# Tuning a minibinder against a Mesorhizobium transcriptional repressor

The target is a transcriptional repressor from Mesorhizobium sp., or possibly one domain of it.

Target sequence: MPRRNQQLVLGALARSERPMGAYELLELLRQEGLRSPLQIYRALDRLIEEGLVHRIESLSAFALCVHSECTHGRAAFAICANCGRASEVHDPALERVLRRIARRQGFRTKSATVELSGLCEACAHA

Starting binder, 64 residues: SASRQAEALIRQAERYKKEGMSSSDRESALSELFDGFSEIDWSKLPSSLKRRVVRAIREVYAAA

Modelled complex:
């Protein structure tokens, strides 16, 4: 059932500190009966539509978007360039700035991703 | 109902988080939470409640 696949994908992402690509998810969930990339992409598309998952564009990977007020496809993440760990960043001021920028351009935003690339605390001190 | 099940699961996850856990207790708690997670009919939940469930489970996973 497609609903079970969504729950399985969501569970896999909940257990991971790193964003996961579609083929990583497929490989991890093969033992649970998911054998087709199409099953993974359908589950991810539905989870993204519901605002529970966000695509990390720089990594072609997917991460949970579970902090409150994650709506309208907007997400921000800090991504460690060394270990790949992604942390959800949330600040209402960021959303206001993005809305203001779009308005100044006459742009109707459907989604937005802000990705910070750098080093997490652990990797910065290694 | 699905909503009642989801809210019960959230309360269970919050209780585990507050109590502190050994590594083996955490594994057992997560197993119970994911069992409950799998029993909920997600098609009947609003997105905000789905998000609360997943957030609650992830916070148990992240607890040291």
């Amino acid at each position: 059932m497609p609903r079970r696949n969504q729950q399985l994908v969501l569970g896999a992402l909940a257990r991971s500190e790193r964003p996961m690509g579609a083929y990583e998810l497929l490989e991890l969930l093969r033992q649970e009966g998911l054998r087709s990339p199409l099953q993974i992409y359908r589950a991810l598309d539905r989870l993204i539509e519901e605002g529970l998952v966000h695509r990390i564009e720089s990594l072609s990977a997917f991460a949970l978007c579970v902090h409150s007020e994650c709506t309208h496809g907007r997400a921000a993440f800090a991504i460690c360039a060394n270990c790949g760990r992604a942390s959800e960043v949330h600040d209402p001021a960021l959303e206001r700035v993005l809305r203001r920028i779009a308005r100044r351009q006459g742009f109707r935003t459907k989604s937005a991703t802000v990705e910070l690339s750098g080093l997490c605390e652990a990797c910065a001190h290694a | 109902s699905a909503s009642r099940q989801a809210e019960a699961l959230i309360r269970q996850a919050e209780r585990y988080k507050k109590e502190g856990m050994s590594s083996s207790d955490r594994e057992s708690a997560l197993s119970e939470l994911f069992d409950g997670f799998s029993e909920i009919d997600w098609s009947k939940l609003p997105s905000s409640l789905k998000r609360r469930v997943v957030r609650a489970i992830r916070e148990v996973y992240a607890a040291a």

The site includes the target's helical residues Gln7, Leu10, Gly11, Ala14, Arg15 and Glu50, the strand residue Leu64, and the loop residues Glu17, Leu52 and Val66. The binder faces it with helix 2, helix 3 and the loop between them.

All structures and outcomes here are computed, and none has been measured. Each variant is compared with the reference, the best design so far, which is initially the starting binder. Mutations are always in the binder.

## Helix 2 and the surrounding contacts

Q: Ser31, in helix 2, has no steady contact with the target. What happens when it changes to Asp?

A: The variant ranks about the same, and the reference stands. Asp31 makes no steady contact either, so its negative charge apparently has nothing to pair with.

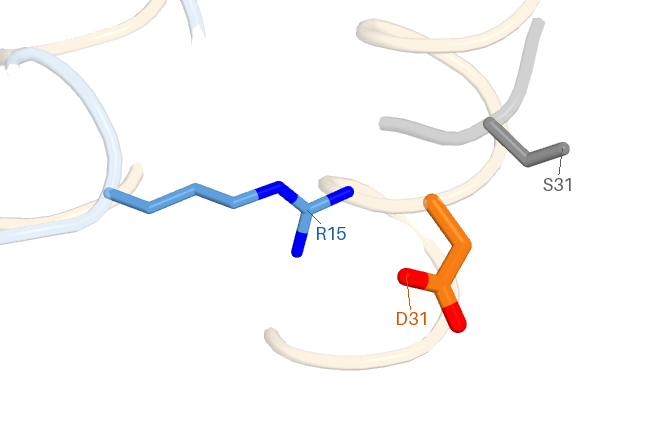
Ser31 to Asp beside target Arg15, with the old side chain in gray, the new one in orange and target residues in blue. Here and below, any dashes link polar atoms that lie close in one sampled model; the text follows the consensus of the predictions, so the two can differ.

Q: Phe34, in helix 2, rests against the target's Gly11 and Arg15. How does Phe34 to Leu fare?

A: Predicted affinity is essentially unchanged, and Phe34 stays. Leucine still lies against Arg15 but no longer reaches Gly11. A smaller hydrophobic side chain seems able to do the job without an aromatic ring.

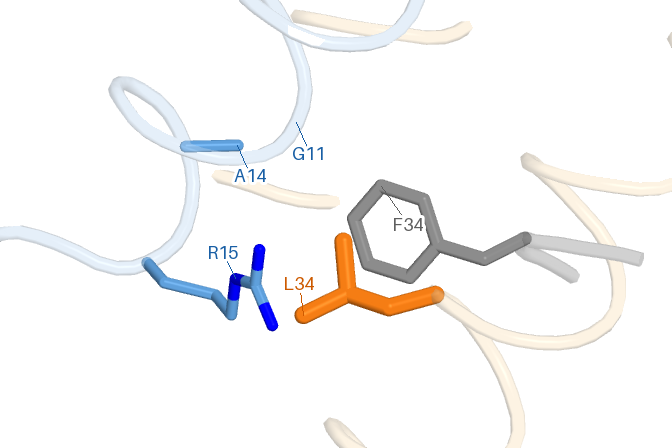
Phe34 to Leu, with target Gly11, Ala14 and Arg15.

Q: Besides Phe34 on Gly11 and Arg15, the binder has Lys50 in helix 3, which forms a salt bridge with target Glu50 and touches Leu52. Tyr61, further along, lies against Arg15 and hydrogen bonds to its backbone. What follows from combining Phe34 to Tyr, Lys50 to Leu and Tyr61 to Leu?

A: The variant ranks worse and is dropped. Its position on the target is too uncertain to assign contacts. Leucine can supply neither a salt bridge nor a side-chain hydrogen bond, which may matter, but no single mutation can be blamed.

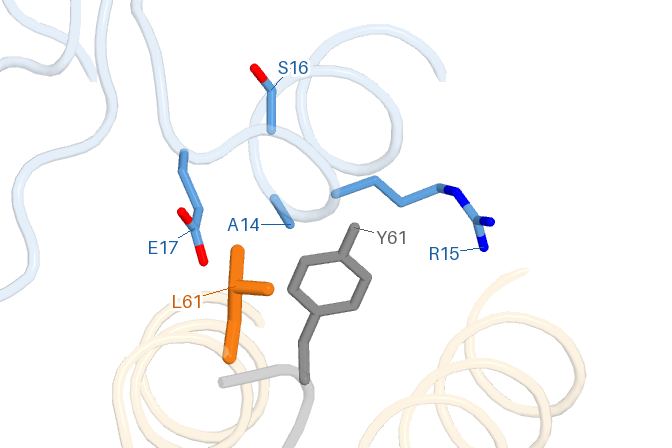
Tyr61 to Leu, with target Ala14, Arg15, Ser16 and Glu17.

Q: Ser47, in helix 3, only grazes the target's Glu50 and Leu52. What does Ser47 to Glu do?

A: This mutation is disfavored by the calculation, so Ser47 remains. No reliable binding arrangement emerges. A plausible reason is repulsion between the new carboxylate and that of target Glu50.

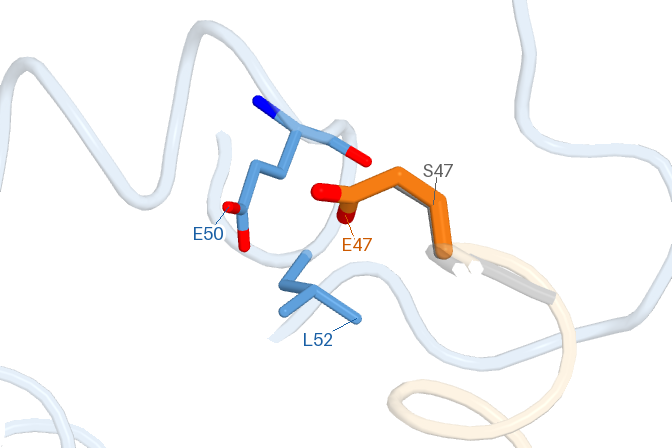
Ser47 to Glu, overlaid on the reference pose, with target Glu50 and Leu52.

Q: Phe34 covers target Gly11 and Arg15. Phe37 in helix 2 and Trp42 in the loop both lie on Gln7 and Leu10, and Phe37 also has a backbone hydrogen bond to Gln7. How does the binder respond to Phe34 to Gly, Phe37 to Leu and Trp42 to His together?

A: Predicted affinity is lower, and none of the three is kept. The model cannot place this binder with confidence. Shrinking three large side chains probably removes much of the hydrophobic cover over the target helix, and glycine may also loosen helix 2. The individual effects cannot be separated.

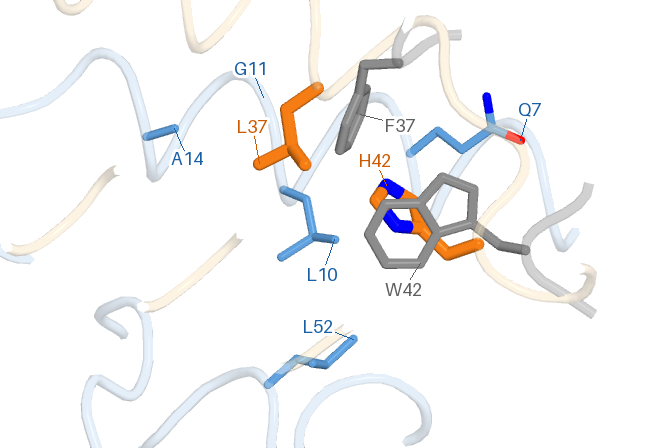
Trp42 to His and Phe37 to Leu, with target Gln7, Leu10, Gly11, Ala14 and Leu52.

Q: Next to Phe37, with its contacts to Gln7 and Leu10, Ser38 brushes target Gln7. In helix 3, Arg58 rests on Leu64 and hydrogen bonds to the backbone of Leu13 and Ser16. What is the effect of Phe37 to Gln, Ser38 to Ala and Arg58 to Tyr?

A: The combination is computed to be unfavorable and is set aside. Again the docking is uncertain. Putting a polar glutamine beside Leu10 could be costly, as could losing the charge and hydrogen bond donors of Arg58, but this variant does not distinguish them.

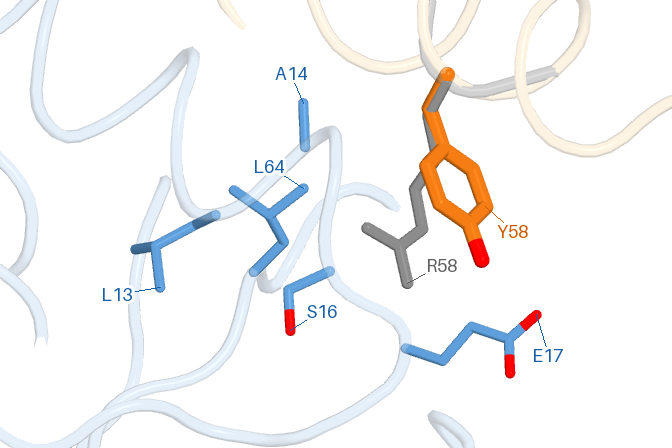
Arg58 to Tyr, overlaid on the reference pose, with target Leu13, Ala14, Ser16, Glu17 and Leu64.

## Along helix 3

Q: Val54 sits against a hydrophobic patch formed by the target's Leu10, Leu64 and Val66. How does Val54 to Ile compare?

A: It ranks about level with the reference and is not adopted. Ile54 touches Leu10 and Leu64 but not Val66. Elsewhere, Arg51 and Arg55 gain hydrogen bonds to the backbone of target Glu50 and Val66, respectively, and Arg58 meets Ala14. These shifts bring no net benefit. Isoleucine branches close to the backbone, as valine does, so it may fit the patch in much the same way.

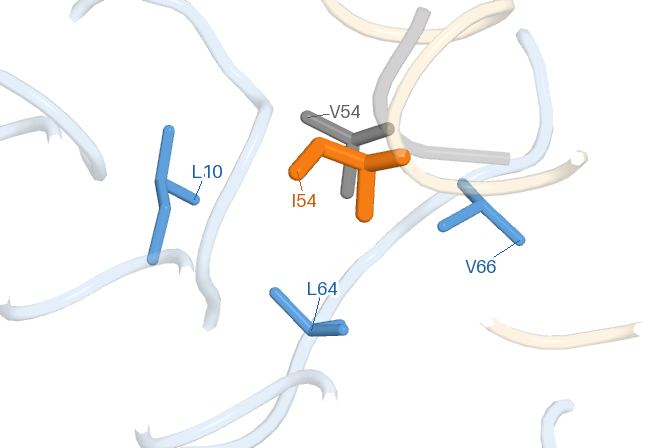
Val54 to Ile, with target Leu10, Leu64 and Val66.

Q: Tyr61 lies against target Arg15 and hydrogen bonds to its backbone. What comes of Tyr61 to Arg?

A: The variant ranks better and becomes the reference. Arg61 keeps both interactions with Arg15 and also reaches Glu17. Arg51 gains a hydrogen bond to the backbone of target Glu50, while Phe34 loses touch with Gly11. Arginine probably suits this spot because it preserves the hydrogen bond while bringing a positive charge near an acidic residue.

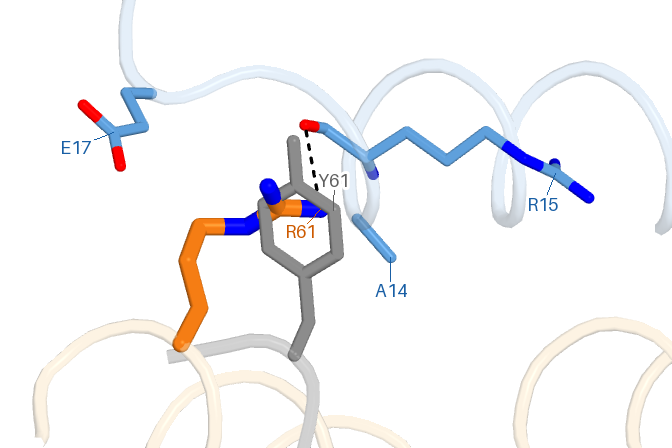
Tyr61 to Arg, with target Ala14, Arg15 and Glu17.

Q: In the reference, which now carries Arg61, Val54 contacts target Leu10 and Leu64. What does Val54 to Leu do?

A: Predicted affinity is much higher, and Leu54 is carried forward. The leucine itself shows a steady contact only with Leu10. Around it, Trp42 gains a backbone hydrogen bond to Gln7, Ser47 and Lys50 settle against target Glu50, and Arg58 leaves Leu64. The contacts of Leu54 alone do not explain so large a gain. Leucine branches further out and favors helices more than valine or isoleucine does, so it may seat helix 3 better.

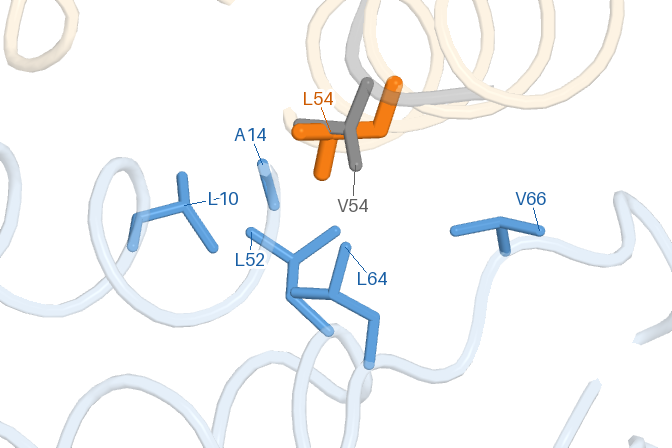
Val54 to Leu, with target Leu10, Ala14, Leu52, Leu64 and Val66.

Q: Arg58 now lies against target Val66 and forms a salt bridge with Glu88. How does Arg58 to Lys rank?

A: The calculation has no real preference, so Arg58 stays. Lys58 touches Leu64 and Val66 without the salt bridge. That bridge therefore seems dispensable, and the long hydrocarbon stem shared by both residues may be what counts.

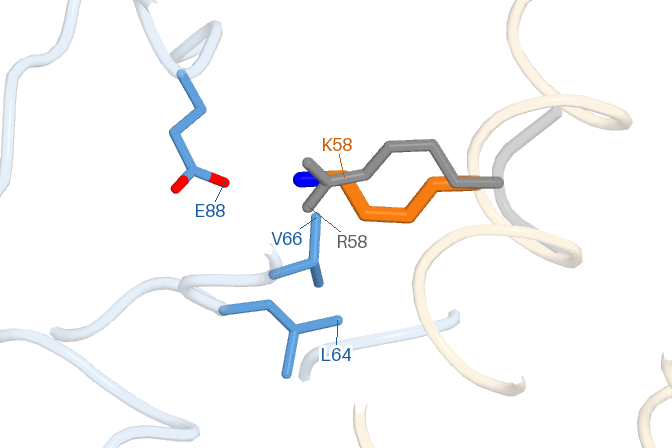
Arg58 to Lys, with target Leu64, Val66 and Glu88.

## The loops and the hydrophobic patch

Q: Asp41, in the loop before helix 3, makes only glancing contact with target Gln7. What happens with Asp41 to Thr?

A: The mutation is computed to be unfavorable, and Asp41 is retained. Thr41 has no steady target contact, although Arg51 gains a hydrogen bond to the backbone of Cys65. These small changes do not account for the result. Aspartate may help shape the loop that positions Trp42.

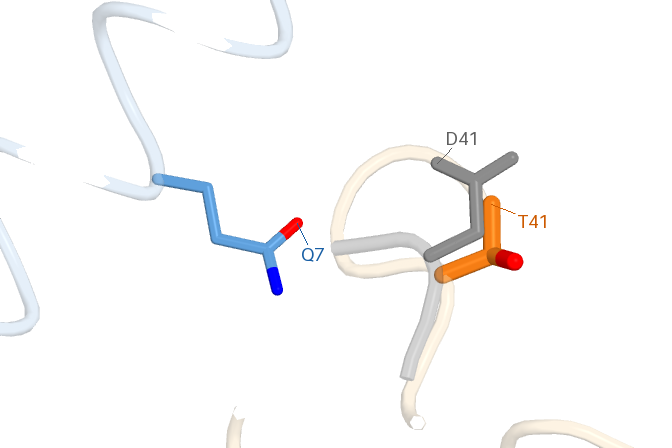
Asp41 to Thr, with target Gln7.

Q: Trp42 lies on target Gln7 and Leu10 and has a backbone hydrogen bond to Gln7. Gly20, in an earlier loop, and Ser48, in helix 3, have no steady target contact. What is the result of Gly20 to Asp, Trp42 to Phe and Ser48 to Asp together?

A: This variant is favored by the calculation, and all three mutations enter the reference. Phe42 preserves the tryptophan's contacts, and neither aspartate engages the target. Phe37 gains packing against Gln7, and Arg58 moves from Val66 to Leu64. The smaller ring may fit more comfortably beside Phe37, or the aspartates may stabilize the binder's own structure. The credit belongs to the set.

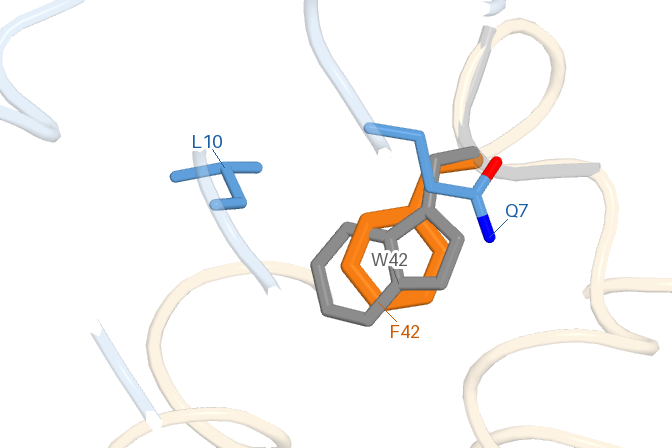
Trp42 to Phe, with target Gln7 and Leu10.

Q: Leu54 touches target Leu10 and Leu64 in this reference. How does Leu54 to Ala fare?

A: It ranks far worse, and Leu54 stays. Ala54 still contacts both leucines, but the surrounding interface shifts. Phe34 moves from Ala14 to Gly11, Ile57 meets Ala14, Phe42 loses its backbone hydrogen bond to Gln7, and Arg51 parts from His67. A methyl group probably fills too little of the patch, even though it touches the same residues as leucine.

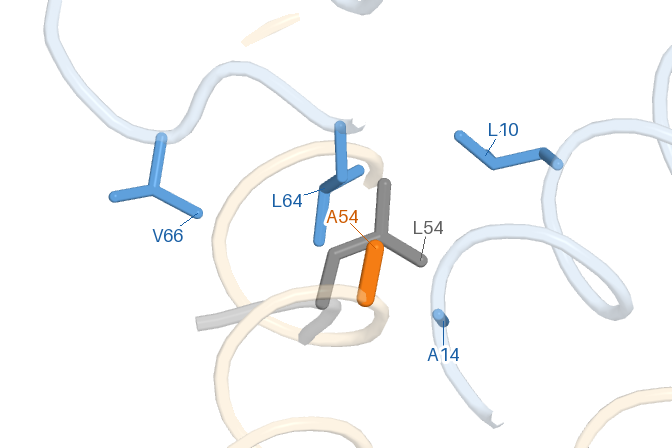
Leu54 to Ala, with target Leu10, Ala14, Leu64 and Val66.

## The edges of the site

Q: Ser38, in helix 2, just reaches target Gln7. What does Ser38 to Phe do?

A: Predicted affinity hardly moves, and the serine is kept. Phe38 lies against Gln7 and Leu8, so there is room for a ring. It may remain too exposed at this edge for the added contact to help.

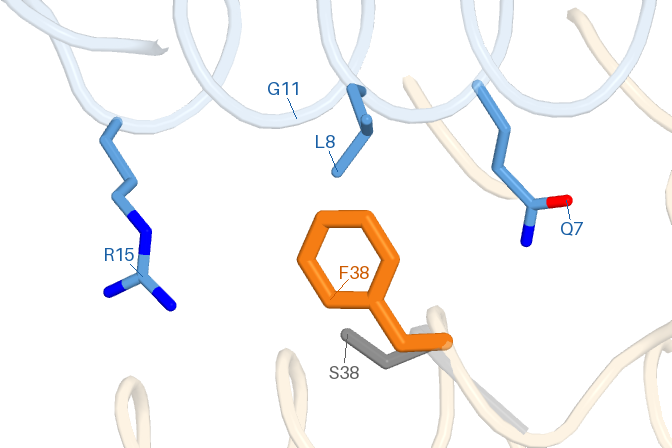
Ser38 to Phe, with target Gln7, Leu8, Gly11 and Arg15.

Q: Glu32, in helix 2, has no steady target contact. Ser47 now touches and hydrogen bonds to target Glu50, and Arg58 rests on Leu64. How do Glu32 to Thr, Ser47 to Ile and Arg58 to Lys rank together?

A: They rank about the same, leaving the reference unchanged. Thr32 stays clear of the target, Ile47 trades the hydrogen bond for packing against Glu50 and Leu52, and Lys58 still reaches Leu64. Arg51 gains a hydrogen bond to Thr71 and loses contact with Leu52. Unless the mutations offset one another, position 47 accepts a larger uncharged residue, which supports charge as the problem with glutamate there.

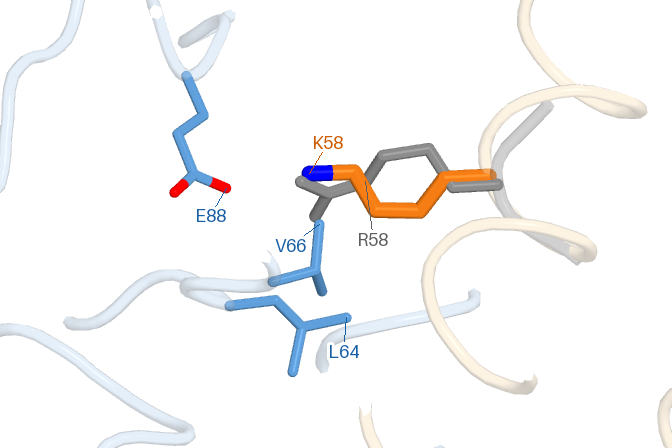
Arg58 to Lys, with target Leu64, Val66 and Glu88.

Q: Asp25, in helix 2, makes no steady contact with the target. What about Asp25 to Glu?

A: The mutation is computed to be neutral and is not kept. Glu25 also stays off the target, and it carries the same charge, so little would be expected to change.

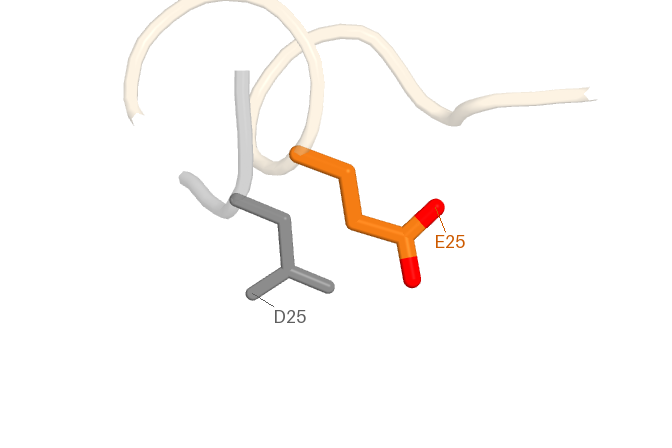
Asp25 to Glu, with no target residue close enough to be drawn.

## The interface as a whole

The best design carries Gly20 to Asp, Trp42 to Phe, Ser48 to Asp, Val54 to Leu and Tyr61 to Arg. It ranks far better than the starting binder, and its interface is predicted with confidence.

Final sequence: SASRQAEALIRQAERYKKEDMSSSDRESALSELFDGFSEIDFSKLPSDLKRRVLRAIREVRAAA

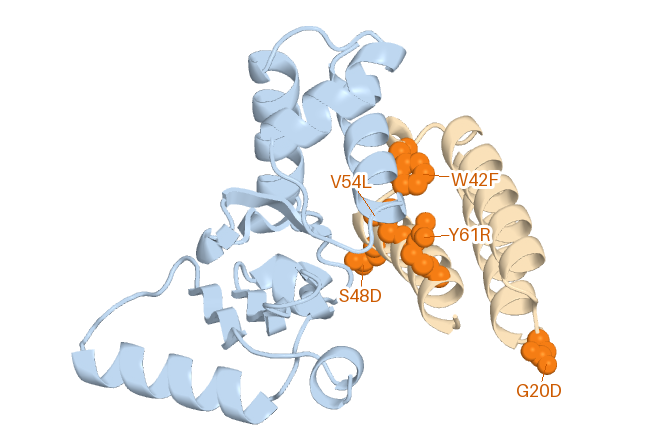
The final complex, with the target in pale blue, the binder in pale orange and the side chains that differ from the start as orange spheres.

Above all, the predictions favor leucine at binder position 54, against the target's Leu10 and Leu64. They also favor arginine at 61, which in the final model hydrogen bonds to the backbone of Arg15 and forms a salt bridge with Glu17.

Phe34, Phe37 and Phe42 provide hydrophobic cover for the target helix from Gln7 to Arg15, while binder residues 37, 40 and 42 make backbone hydrogen bonds with Gln7. Along helix 3, Ser47 and Lys50 meet target Glu50, Arg51 and Arg55 reach the loop around Val66, and Arg58 rests on Leu64. Leucine at 34 and lysine at 58 appear to be acceptable substitutes.

The calculations disfavor alanine at 54, glutamate at 47 and threonine at 41. They also disfavor the combinations that shrink the three aromatics, or that replace Lys50 or Phe37 along with other contact residues, although the responsible mutations remain unidentified.